Side-chain chemistry at an antibody interface with a bacterial Fe2OG dioxygenase domain

The target, a bacterial Fe2OG dioxygenase domain-containing protein, has the sequence: MYYLMGISLEEKIKKNFNLENSFDQVIINEYEPGQGISNHIDCVSCFEDIIISVSLLSSCVMQFSKDREQQEILLQPRSLLLLSGEARYHWKHGIKAVKNDKWSDTIIPRKRRISITFRKIKE

The starting antibody Fv has the sequence: VH: EVQLQQSGPELVKPGASVKMSCKASGYTFTKHDIHWVKQKPGQGLEWIGFIVPKDGITKYNEKFKGKATLTSDKSSSTAYMELSSLTSKDSAVYYCARLRPMSKANSYWGQGTTLTVSS VL: DVLMTQTPLSLPVSLGDQASISCRSSQSLLNVDGYYILEWYLQKPGQSPKLLIYKASNRASGVPDRFSGSGSGTDFTLKISRVEAEDLGVYYCFQDYDFPFTFGGGTKLEIK

A model of the two together, with the target as the first chain:
């Protein structure tokens, strides 16, 4: 049991999703209630096609927008988000700077949240 | 050495379509997006869109949606742009480019393809 | 759309002069990673554009140190400390921060 937890997070991700590429950038972001990140698409020319973000500690609602369409995803603690294809290149993603999320008619208070993002810098 | 070699000049009539090419060499074609840029004679540069050769994903400047169609062929390491329903406003030099990554200090541009639409 | 406004449109100089070109964006170009997503290109007559400056202030490979970029937020400047004949052409600022990607209108650097 303890030895399975010793596998690096990156190696576990590559194994579970059959990814051939190594990631060479890891970003750790901390969010307090009321903090967010503006809607964006990660630089097309800077990073390769797959971006992975792992959520820790608490949940938040992530916004996805494309043209006039909007979608929301609840990012639960210990969850993994993989962005590829249309989600990587067409949909802006962000987190509203609010203290509470509304999800399925429920109010979810924001708490301290950690994200770990894996990207491969284009060479 | 990274190179983007574009197809030769085109002279076409209004209403026609044209397909121009951008052959890449010196790097792994599927690892980089290819951008297309328009430059009318004596004028500035205008971004058309990009293609990701690995999976064929494209993104267009809204001004060129319906006008430009971007494709690529992995086996020949070639990107293509087709322009449809040509008018004199489409006369320009068209560039393909591999824009710089975040950590590297170079971009690579083709030599340009001159398109003349004449009635 | 992010509007990129360059001034001046034309900049006549004598060889050896200092030149300064301004680029203003209609919104901040500070990305989520903390960089200004702003580039400068030079297009010499009959040639494709060539990258001079990236991330607002970093020189591209092989670019002489007489070229320098500066600025933040929405205001960016390209300076040439001593203009040489090979520097003549049209300079463009470019943002690939938000879609659609946009160029400034260009500044023609030419001999008086």
């Amino acid at each position: 049991m303890y030895y399975l937890m010793g596998i690096s997070l990156e190696e576990k991700i590559k194994k579970n999703f059959n990814l051939e590429n190594s990631f060479d950038q890891v970003i750790i972001n901390e969010y307090e209630p009321g903090q967010g990140i503006s809607n964006h698409i990660d630089c097309v020319s800077c990073f390769e096609d797959i971006i992975i973000s792992v959520s820790l500690l608490s949940s938040c609602v992530m916004q996805f927008s494309k043209d006039r369409e909007q979608q929301e995803i609840l990012l639960q603690p210990r969850s993994l988000l993989l962005l590829s294809g249309e989600a990587r290149y067409h949909w802006k993603h962000g987190i509203k700077a609010v203290k509470n999320d509304k999800w399925s008619d429920t109010i979810i208070p924001r708490k301290r949240r950690i994200s770990i993002t894996f990207r491969k810098i284009k060479e | 050495e990274v190179q983007l070699q574009q197809s030769g000049p085109e002279l076409v009539k209004p209403g026609a379509s044209v397909k121009m090419s951008c052959k890449a060499s010196g790097y792994t074609f599927t690892k980089h997006d290819i951008h297309w840029v328009k430059q009318k004679p004596g004028q500035g540069l205008e971004w058309i869109g990009f293609i990701v050769p690995k999976d064929g994903i494209t993104k267009y400047n809204e001004k060129f949606k319906g006008k430009a169609t971007l494709t690529s062929d992995k086996s020949s390491s070639t990107a293509y742009m087709e322009l449809s329903s040509l008018t004199s406003k489409d006369s320009a030099v068209y560039y393909c480019a591999r824009l710089r990554p975040m950590s590297k200090a170079n971009s690579y541009w083709g030599q340009g393809t001159t398109l003349t639409v004449s009635s | 759309d992010v509007l990129m406004t360059q001034t001046p449109l034309s900049l006549p100089v004598s060889l050896g002069d200092q030149a300064s070109i301004s680029c203003r964006s209609s919104q901040s170009l500070l990305n989520v990673d903390g960089y200004y997503i702003l580039e400068w290109y030079l297009q010499k007559p009959g040639q494709s554009p060539k990258l001079l400056i990236y991330k607002a202030s970093n020189r591209a490979s092989g670019v002489p140190d007489r070229f320098s970029g500066s600025g933040s937020g929405t205001d960016f400047t390209l300076k040439i400390s001593r203009v040489e004949a090979e520097d003549l052409g049209v300079y463009y600022c470019f943002q690939d921060y938000d879609f659609p990607f946009t160029f400034g209108g260009g500044t023609k650097l030419e001999i008086k």

Numbering is sequential along each chain; antibody residues are marked VH or VL, and unmarked residues belong to the target. The site centres on a loop running from Ile37 to Asp49, flanked by a helix bearing Tyr89 and His90, the strand residues Lys92 and Arg119, and the tail ending in Lys122 and Glu123. All structures and effects on binding come from computer models rather than measurements. Each variant is compared with the parent sequence, the best design up to that point.

VH R98W+S103G+K104M is predicted to diminish binding. In CDR-H3, VH Gly103 gains a backbone hydrogen bond to Lys122 and VH Met104 packs on Glu123, but VH Asp33 loses its contacts with Val44 and Ser45. Removing two positive charges near the acidic Glu123 may also cost something.

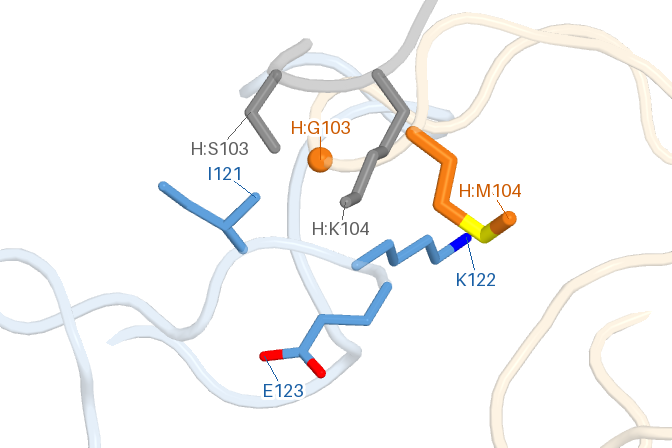
VH S103G and K104M near Ile121, Lys122 and Glu123, with old side chains gray, new ones orange and target residues blue. Only one of the repeated predictions is pictured each time, with dashes for its possible hydrogen bonds; the text follows the consensus of the predictions, so the two can differ.

VH D33A+S103G ranks far worse, and no reliable bound structure emerges. In the parent sequence, VH Asp33 of CDR-H1 packs on Val44, hydrogen-bonds to Ser45 and forms a salt bridge with Lys122, whereas VH Ser103 only grazes the tail. Alanine's lack of a carboxylate is the likelier cause.

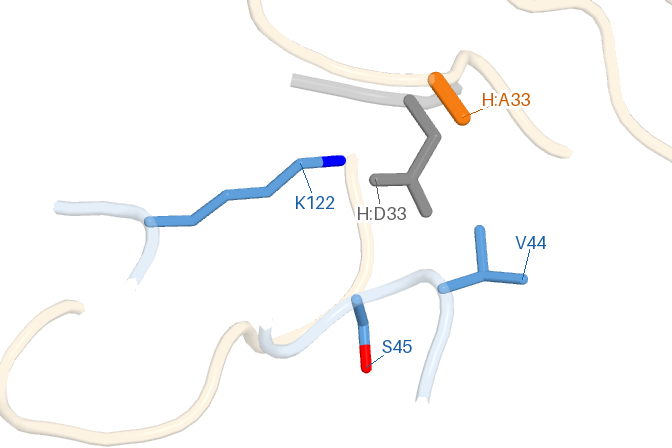
VH D33A beside Val44, Ser45 and Lys122.

VH M102G + VL F101Y is predicted to improve binding and becomes the parent sequence. VH Met102 gives up its packing on Cys46 and Phe47, leaving a glycine in light contact with both loop and tail, while VL Tyr101 just reaches Val44. These contacts do not explain the gain, though glycine may let CDR-H3 settle more easily.

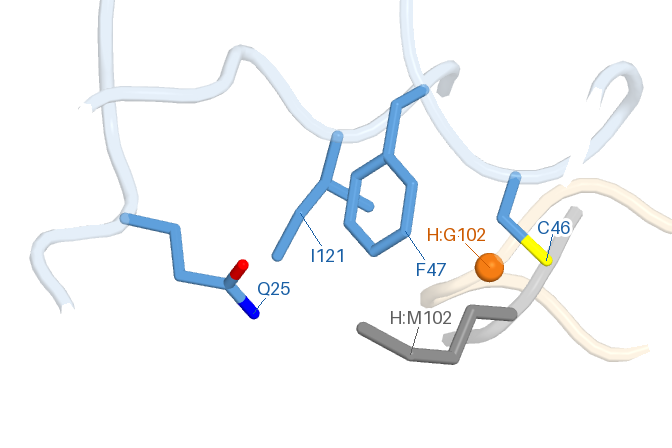
VH M102G near Cys46, Phe47 and Ile121.

VH F50S+G102V is expected to be a much weaker binder and cannot be placed with confidence. Serine removes the CDR-H2 aromatic ring that packs on Val44 and Tyr89, and the branched valine may restrict the CDR-H3 backbone. Either could be responsible.

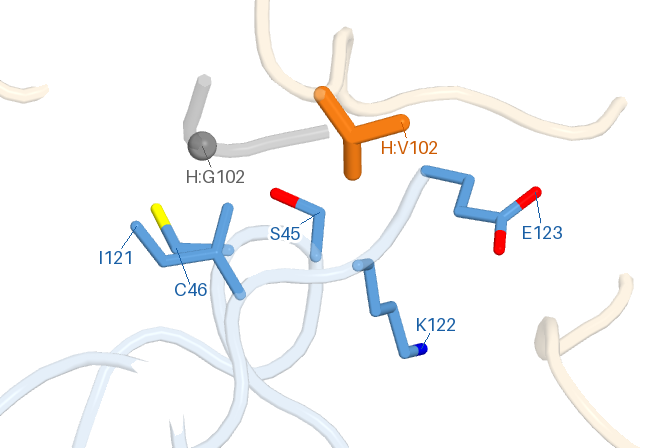
VH G102V near Ser45, Cys46 and Lys122.

VH I57V+R98P is predicted to impair binding. VH Val57 still packs on Gly85 and Tyr89, but VH Pro98 loses the arginine's faint contact with Glu123. VH Asp33 lets go of Val44 and Ser45, as it did with tryptophan at VH 98, hinting that the arginine helps position its neighbours.

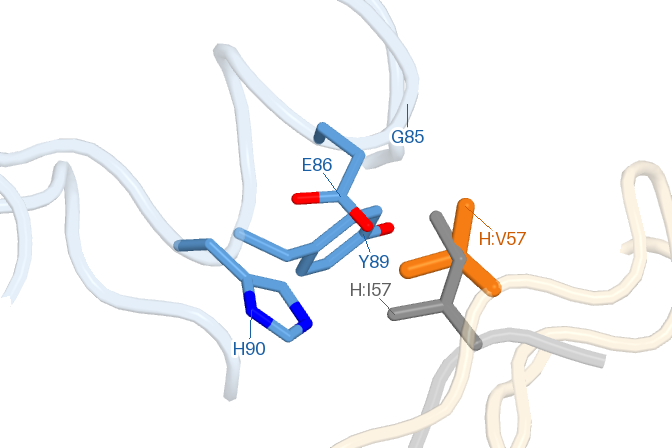
VH I57V against Gly85 and Tyr89.

VH H35L + VL V32Y is expected to reduce affinity sharply. VL Tyr32 keeps the valine's packing on Ile37 and His40 and adds a hydrogen bond to Arg119. Leucine, however, cannot reproduce the hydrogen bond from VH His35 to Ser45, and VH Asp33 also loses Val44 and Ser45. The new bond apparently cannot offset this disruption.

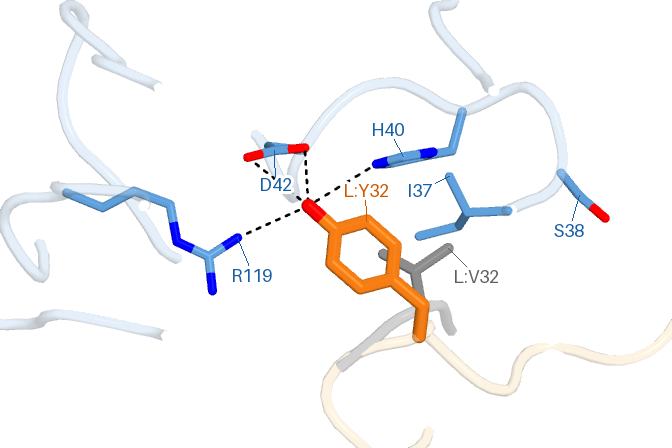
VL V32Y near Ile37, His40 and Arg119.

VH A105G + VL D96N ranks better and is carried forward. Neither position contacts the target steadily before or after, but VH Gly102 gains a backbone hydrogen bond to Lys122. The benefit is probably indirect, through a more flexible CDR-H3 or the removal of a charge from CDR-L3.

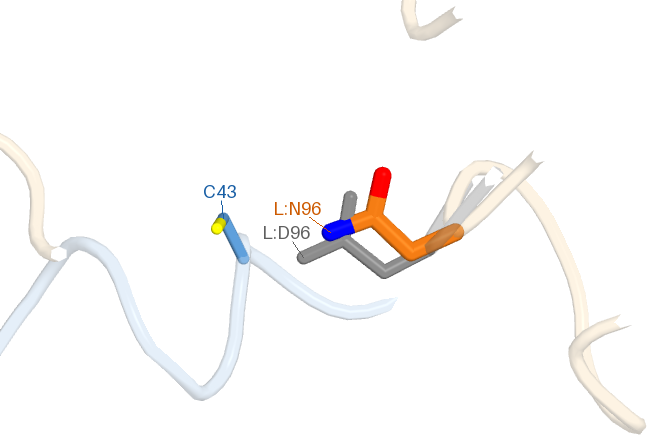
VL D96N near Cys43.

VH R98L+G102D + VL F99L is predicted to diminish binding greatly, and the antibody docks differently. VH Leu98 no longer reaches Glu123, VH Asp102 loses the backbone bond to Lys122, and VL Leu99 trades the phenylalanine's packing on Ile41 for a backbone bond to Lys92. With the whole arrangement shifted, no single mutation can be blamed.

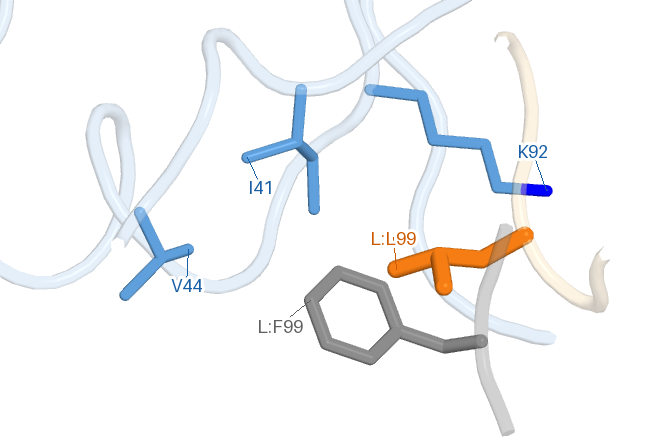
VL F99L near Ile41, Val44 and Lys92.

VH K31R+D33G ranks much worse and yields no dependable complex. The first mutation conserves a charge that only brushes the target. The second removes the side chain linking Val44 and Ser45 to Lys122, making it the stronger suspect.

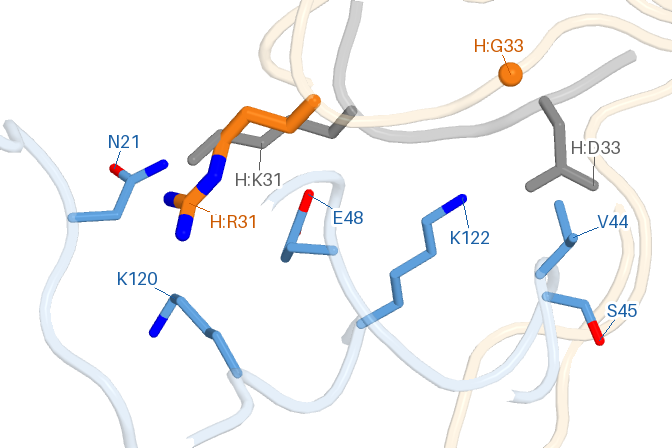
VH D33G and K31R near Val44, Ser45, Glu48 and Lys122.

VH P101T+N106V + VL I37A is predicted to boost binding and becomes the new parent sequence. VH Thr101 retains the proline's packing on Lys122 and Glu123 and adds a hydrogen bond to the Lys122 backbone, which proline cannot donate. The other mutated positions make no steady contact. The backbones of VH Arg100 and VH Gly102 now bond to Ser45 and Cys46, and VH Lys104 packs on Glu123. This rearrangement seems to outweigh lost hydrogen bonds from VH His32 to Glu123, VH Asp33 to Ser45 and VH Gly102 to Lys122.

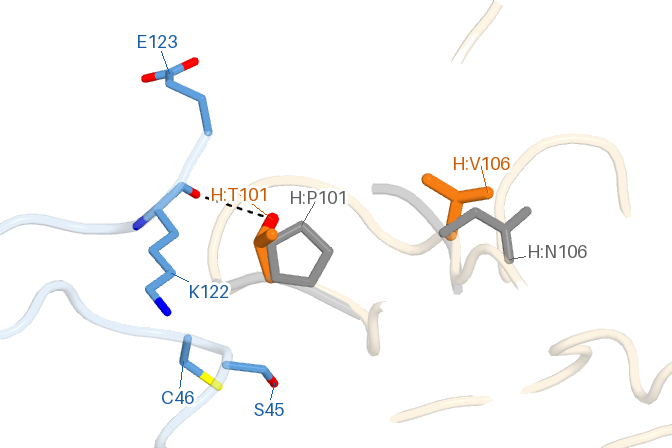
VH P101T and N106V near Ser45, Cys46, Lys122 and Glu123.

VH D33S+R100L is expected to be a far weaker binder. VH Leu100 preserves the backbone bond to Ser45, but the short, neutral VH Ser33 loses the Lys122 salt bridge and scarcely reaches the loop. VH Thr101 and VH Gly102 also lose their hydrogen bonds. A hydroxyl appears to be a poor substitute for the carboxylate.

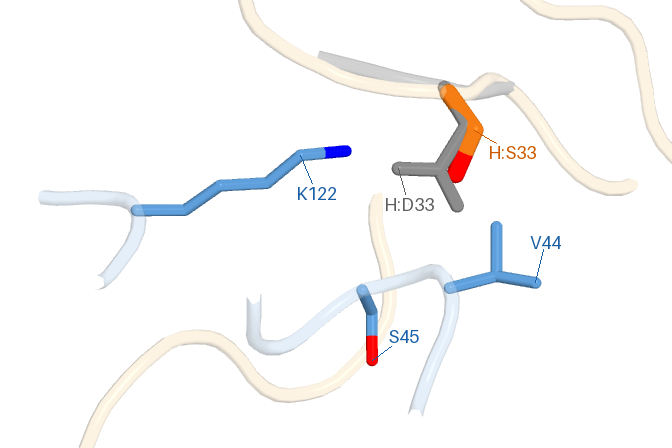
VH D33S beside Val44, Ser45 and Lys122.

VH V52L+I57L is predicted to impair binding. Both leucines pack on Tyr89, like the residues they replace, but VH Leu57 misses Gly85 and VH Lys54 stops packing on Asp49. New contacts elsewhere, including a salt bridge from VH Lys65 to Asp67, suggest that the altered branching shifts CDR-H2 on the helix.

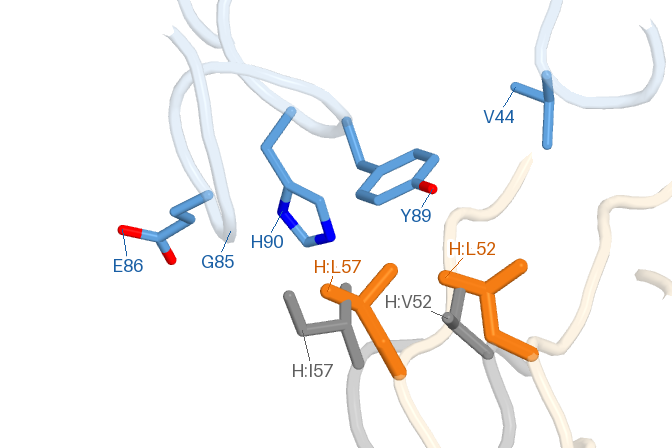
VH I57L and V52L near Gly85 and Tyr89.

VH I57V + VL V32A ranks worse. VL Ala32 still packs on Ile37 and His40, while VH Val57 keeps Tyr89 but loses Gly85. Both side chains are shorter, and the reduced hydrophobic coverage plausibly accounts for the decline.

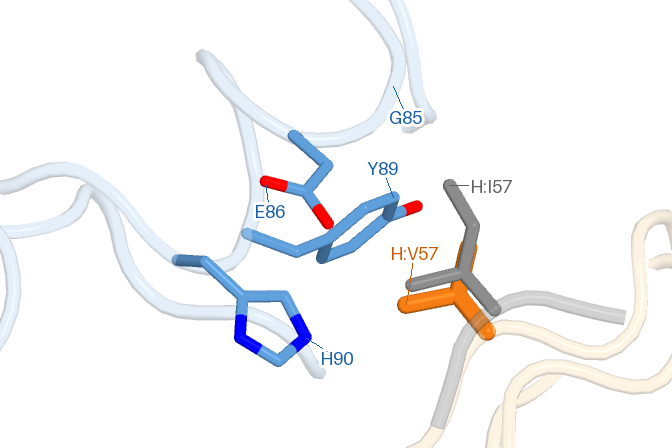
VH I57V near Gly85, Tyr89 and His90.

VH D33Y+S103P is expected to reduce affinity substantially. VH Tyr33 packs on Val44, Tyr89 and Lys122 and hydrogen-bonds to Tyr89, but cannot form the salt bridge. VH Pro103 forfeits the serine's hydrogen bonds to the Lys122 backbone, and VH Thr101 loses its own. Aromatic packing does not seem to repay these polar losses.

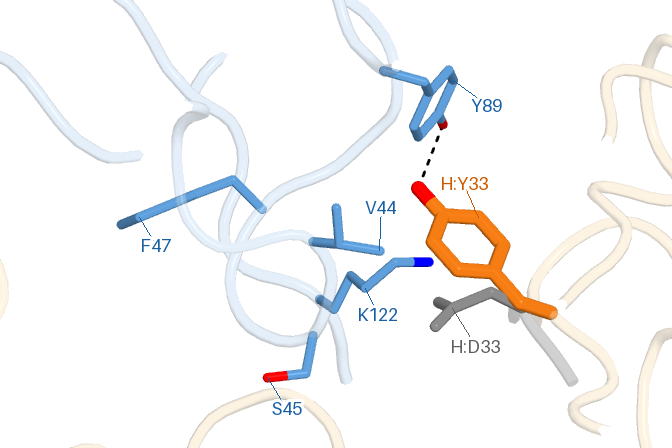
VH D33Y among Val44, Tyr89 and Lys122.

VH D33E+G102L leaves predicted binding about the same, so the parent sequence stays. VH Glu33 preserves both the loop packing and the Lys122 salt bridge. VH Leu102 exchanges the backbone bond to Cys46 for packing on Cys46, Phe47 and Ile121, which may balance the hydrogen bonds to Lys122 lost by VH Thr101 and VH Ser103.

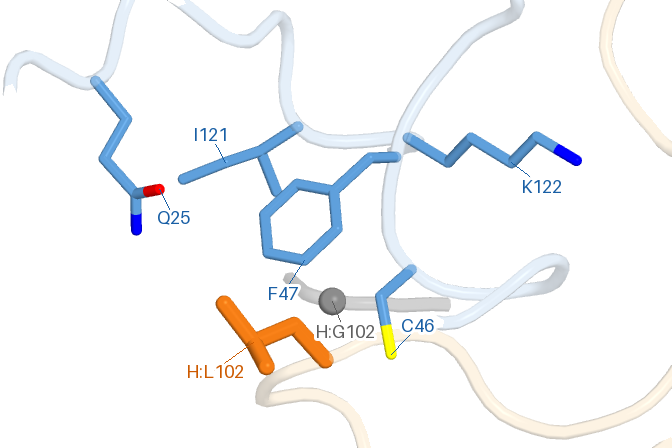
VH G102L against Cys46, Phe47 and Ile121.

VH K31Y+I57W is predicted to diminish binding. VH Tyr31 loses the lysine's glancing contact with Glu48, while VH Trp57 extends the isoleucine's packing to Glu86 and His90. The broader contact leaves the result unexplained, though the lost positive charge or the ring's bulk may contribute.

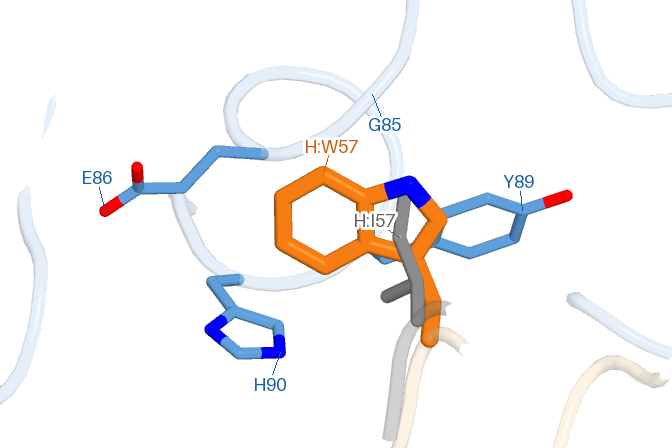
VH I57W against Gly85, Glu86, Tyr89 and His90.

The best design overall carries VH P101T+M102G+A105G+N106V + VL I37A+D96N+F101Y. It ranks far better than the start and has a confidently modelled interface.

Its sequence is: VH: EVQLQQSGPELVKPGASVKMSCKASGYTFTKHDIHWVKQKPGQGLEWIGFIVPKDGITKYNEKFKGKATLTSDKSSSTAYMELSSLTSKDSAVYYCARLRTGSKGVSYWGQGTTLTVSS VL: DVLMTQTPLSLPVSLGDQASISCRSSQSLLNVDGYYALEWYLQKPGQSPKLLIYKASNRASGVPDRFSGSGSGTDFTLKISRVEAEDLGVYYCFQNYDFPYTFGGGTKLEIK

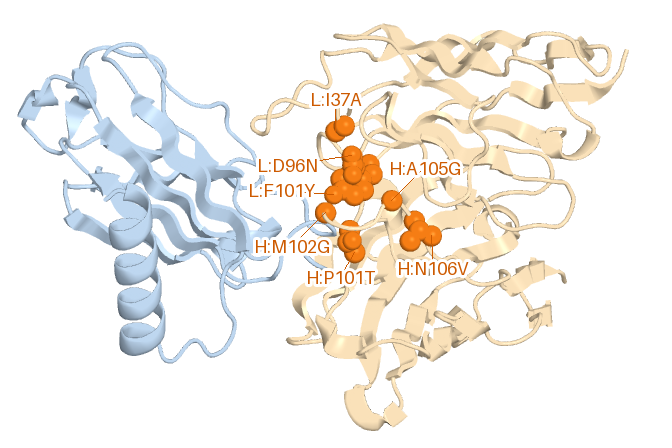
The final complex, with the target pale blue, the antibody pale orange and the mutated side chains as orange spheres.

Because every variant combines mutations, the preferences of this target are inferred from patterns. The predictions most clearly favor an acid at VH 33, lying on Val44 and Ser45 and pairing with Lys122. Glutamate appears tolerated, whereas alanine, glycine, serine and tyrosine all occur in much poorer variants. They also favor a CDR-H3 that hydrogen-bonds to the target's loop and tail, with threonine at VH 101, glycine at VH 102 and serine at VH 103. Leucine at VH 102 can offer packing instead, with no net predicted gain.

Around Tyr89, the models favor hydrophobic cover from VH Phe50, VH Val52 and VH Ile57, and no variant with a smaller, larger or differently branched residue at VH 57 ranks as well as its parent. VL Val32 and VL Phe99 pack on Ile37, His40 and Ile41, while VH Lys54, VL Asp33 and VL Asp98 supply salt bridges, untested here, to Asp49, Arg119 and Lys92. The predictions argue against neutralising VH 33, replacing VH His35 or VH Arg98 with nonpolar residues, and adding aromatic bulk at the expense of existing polar contacts.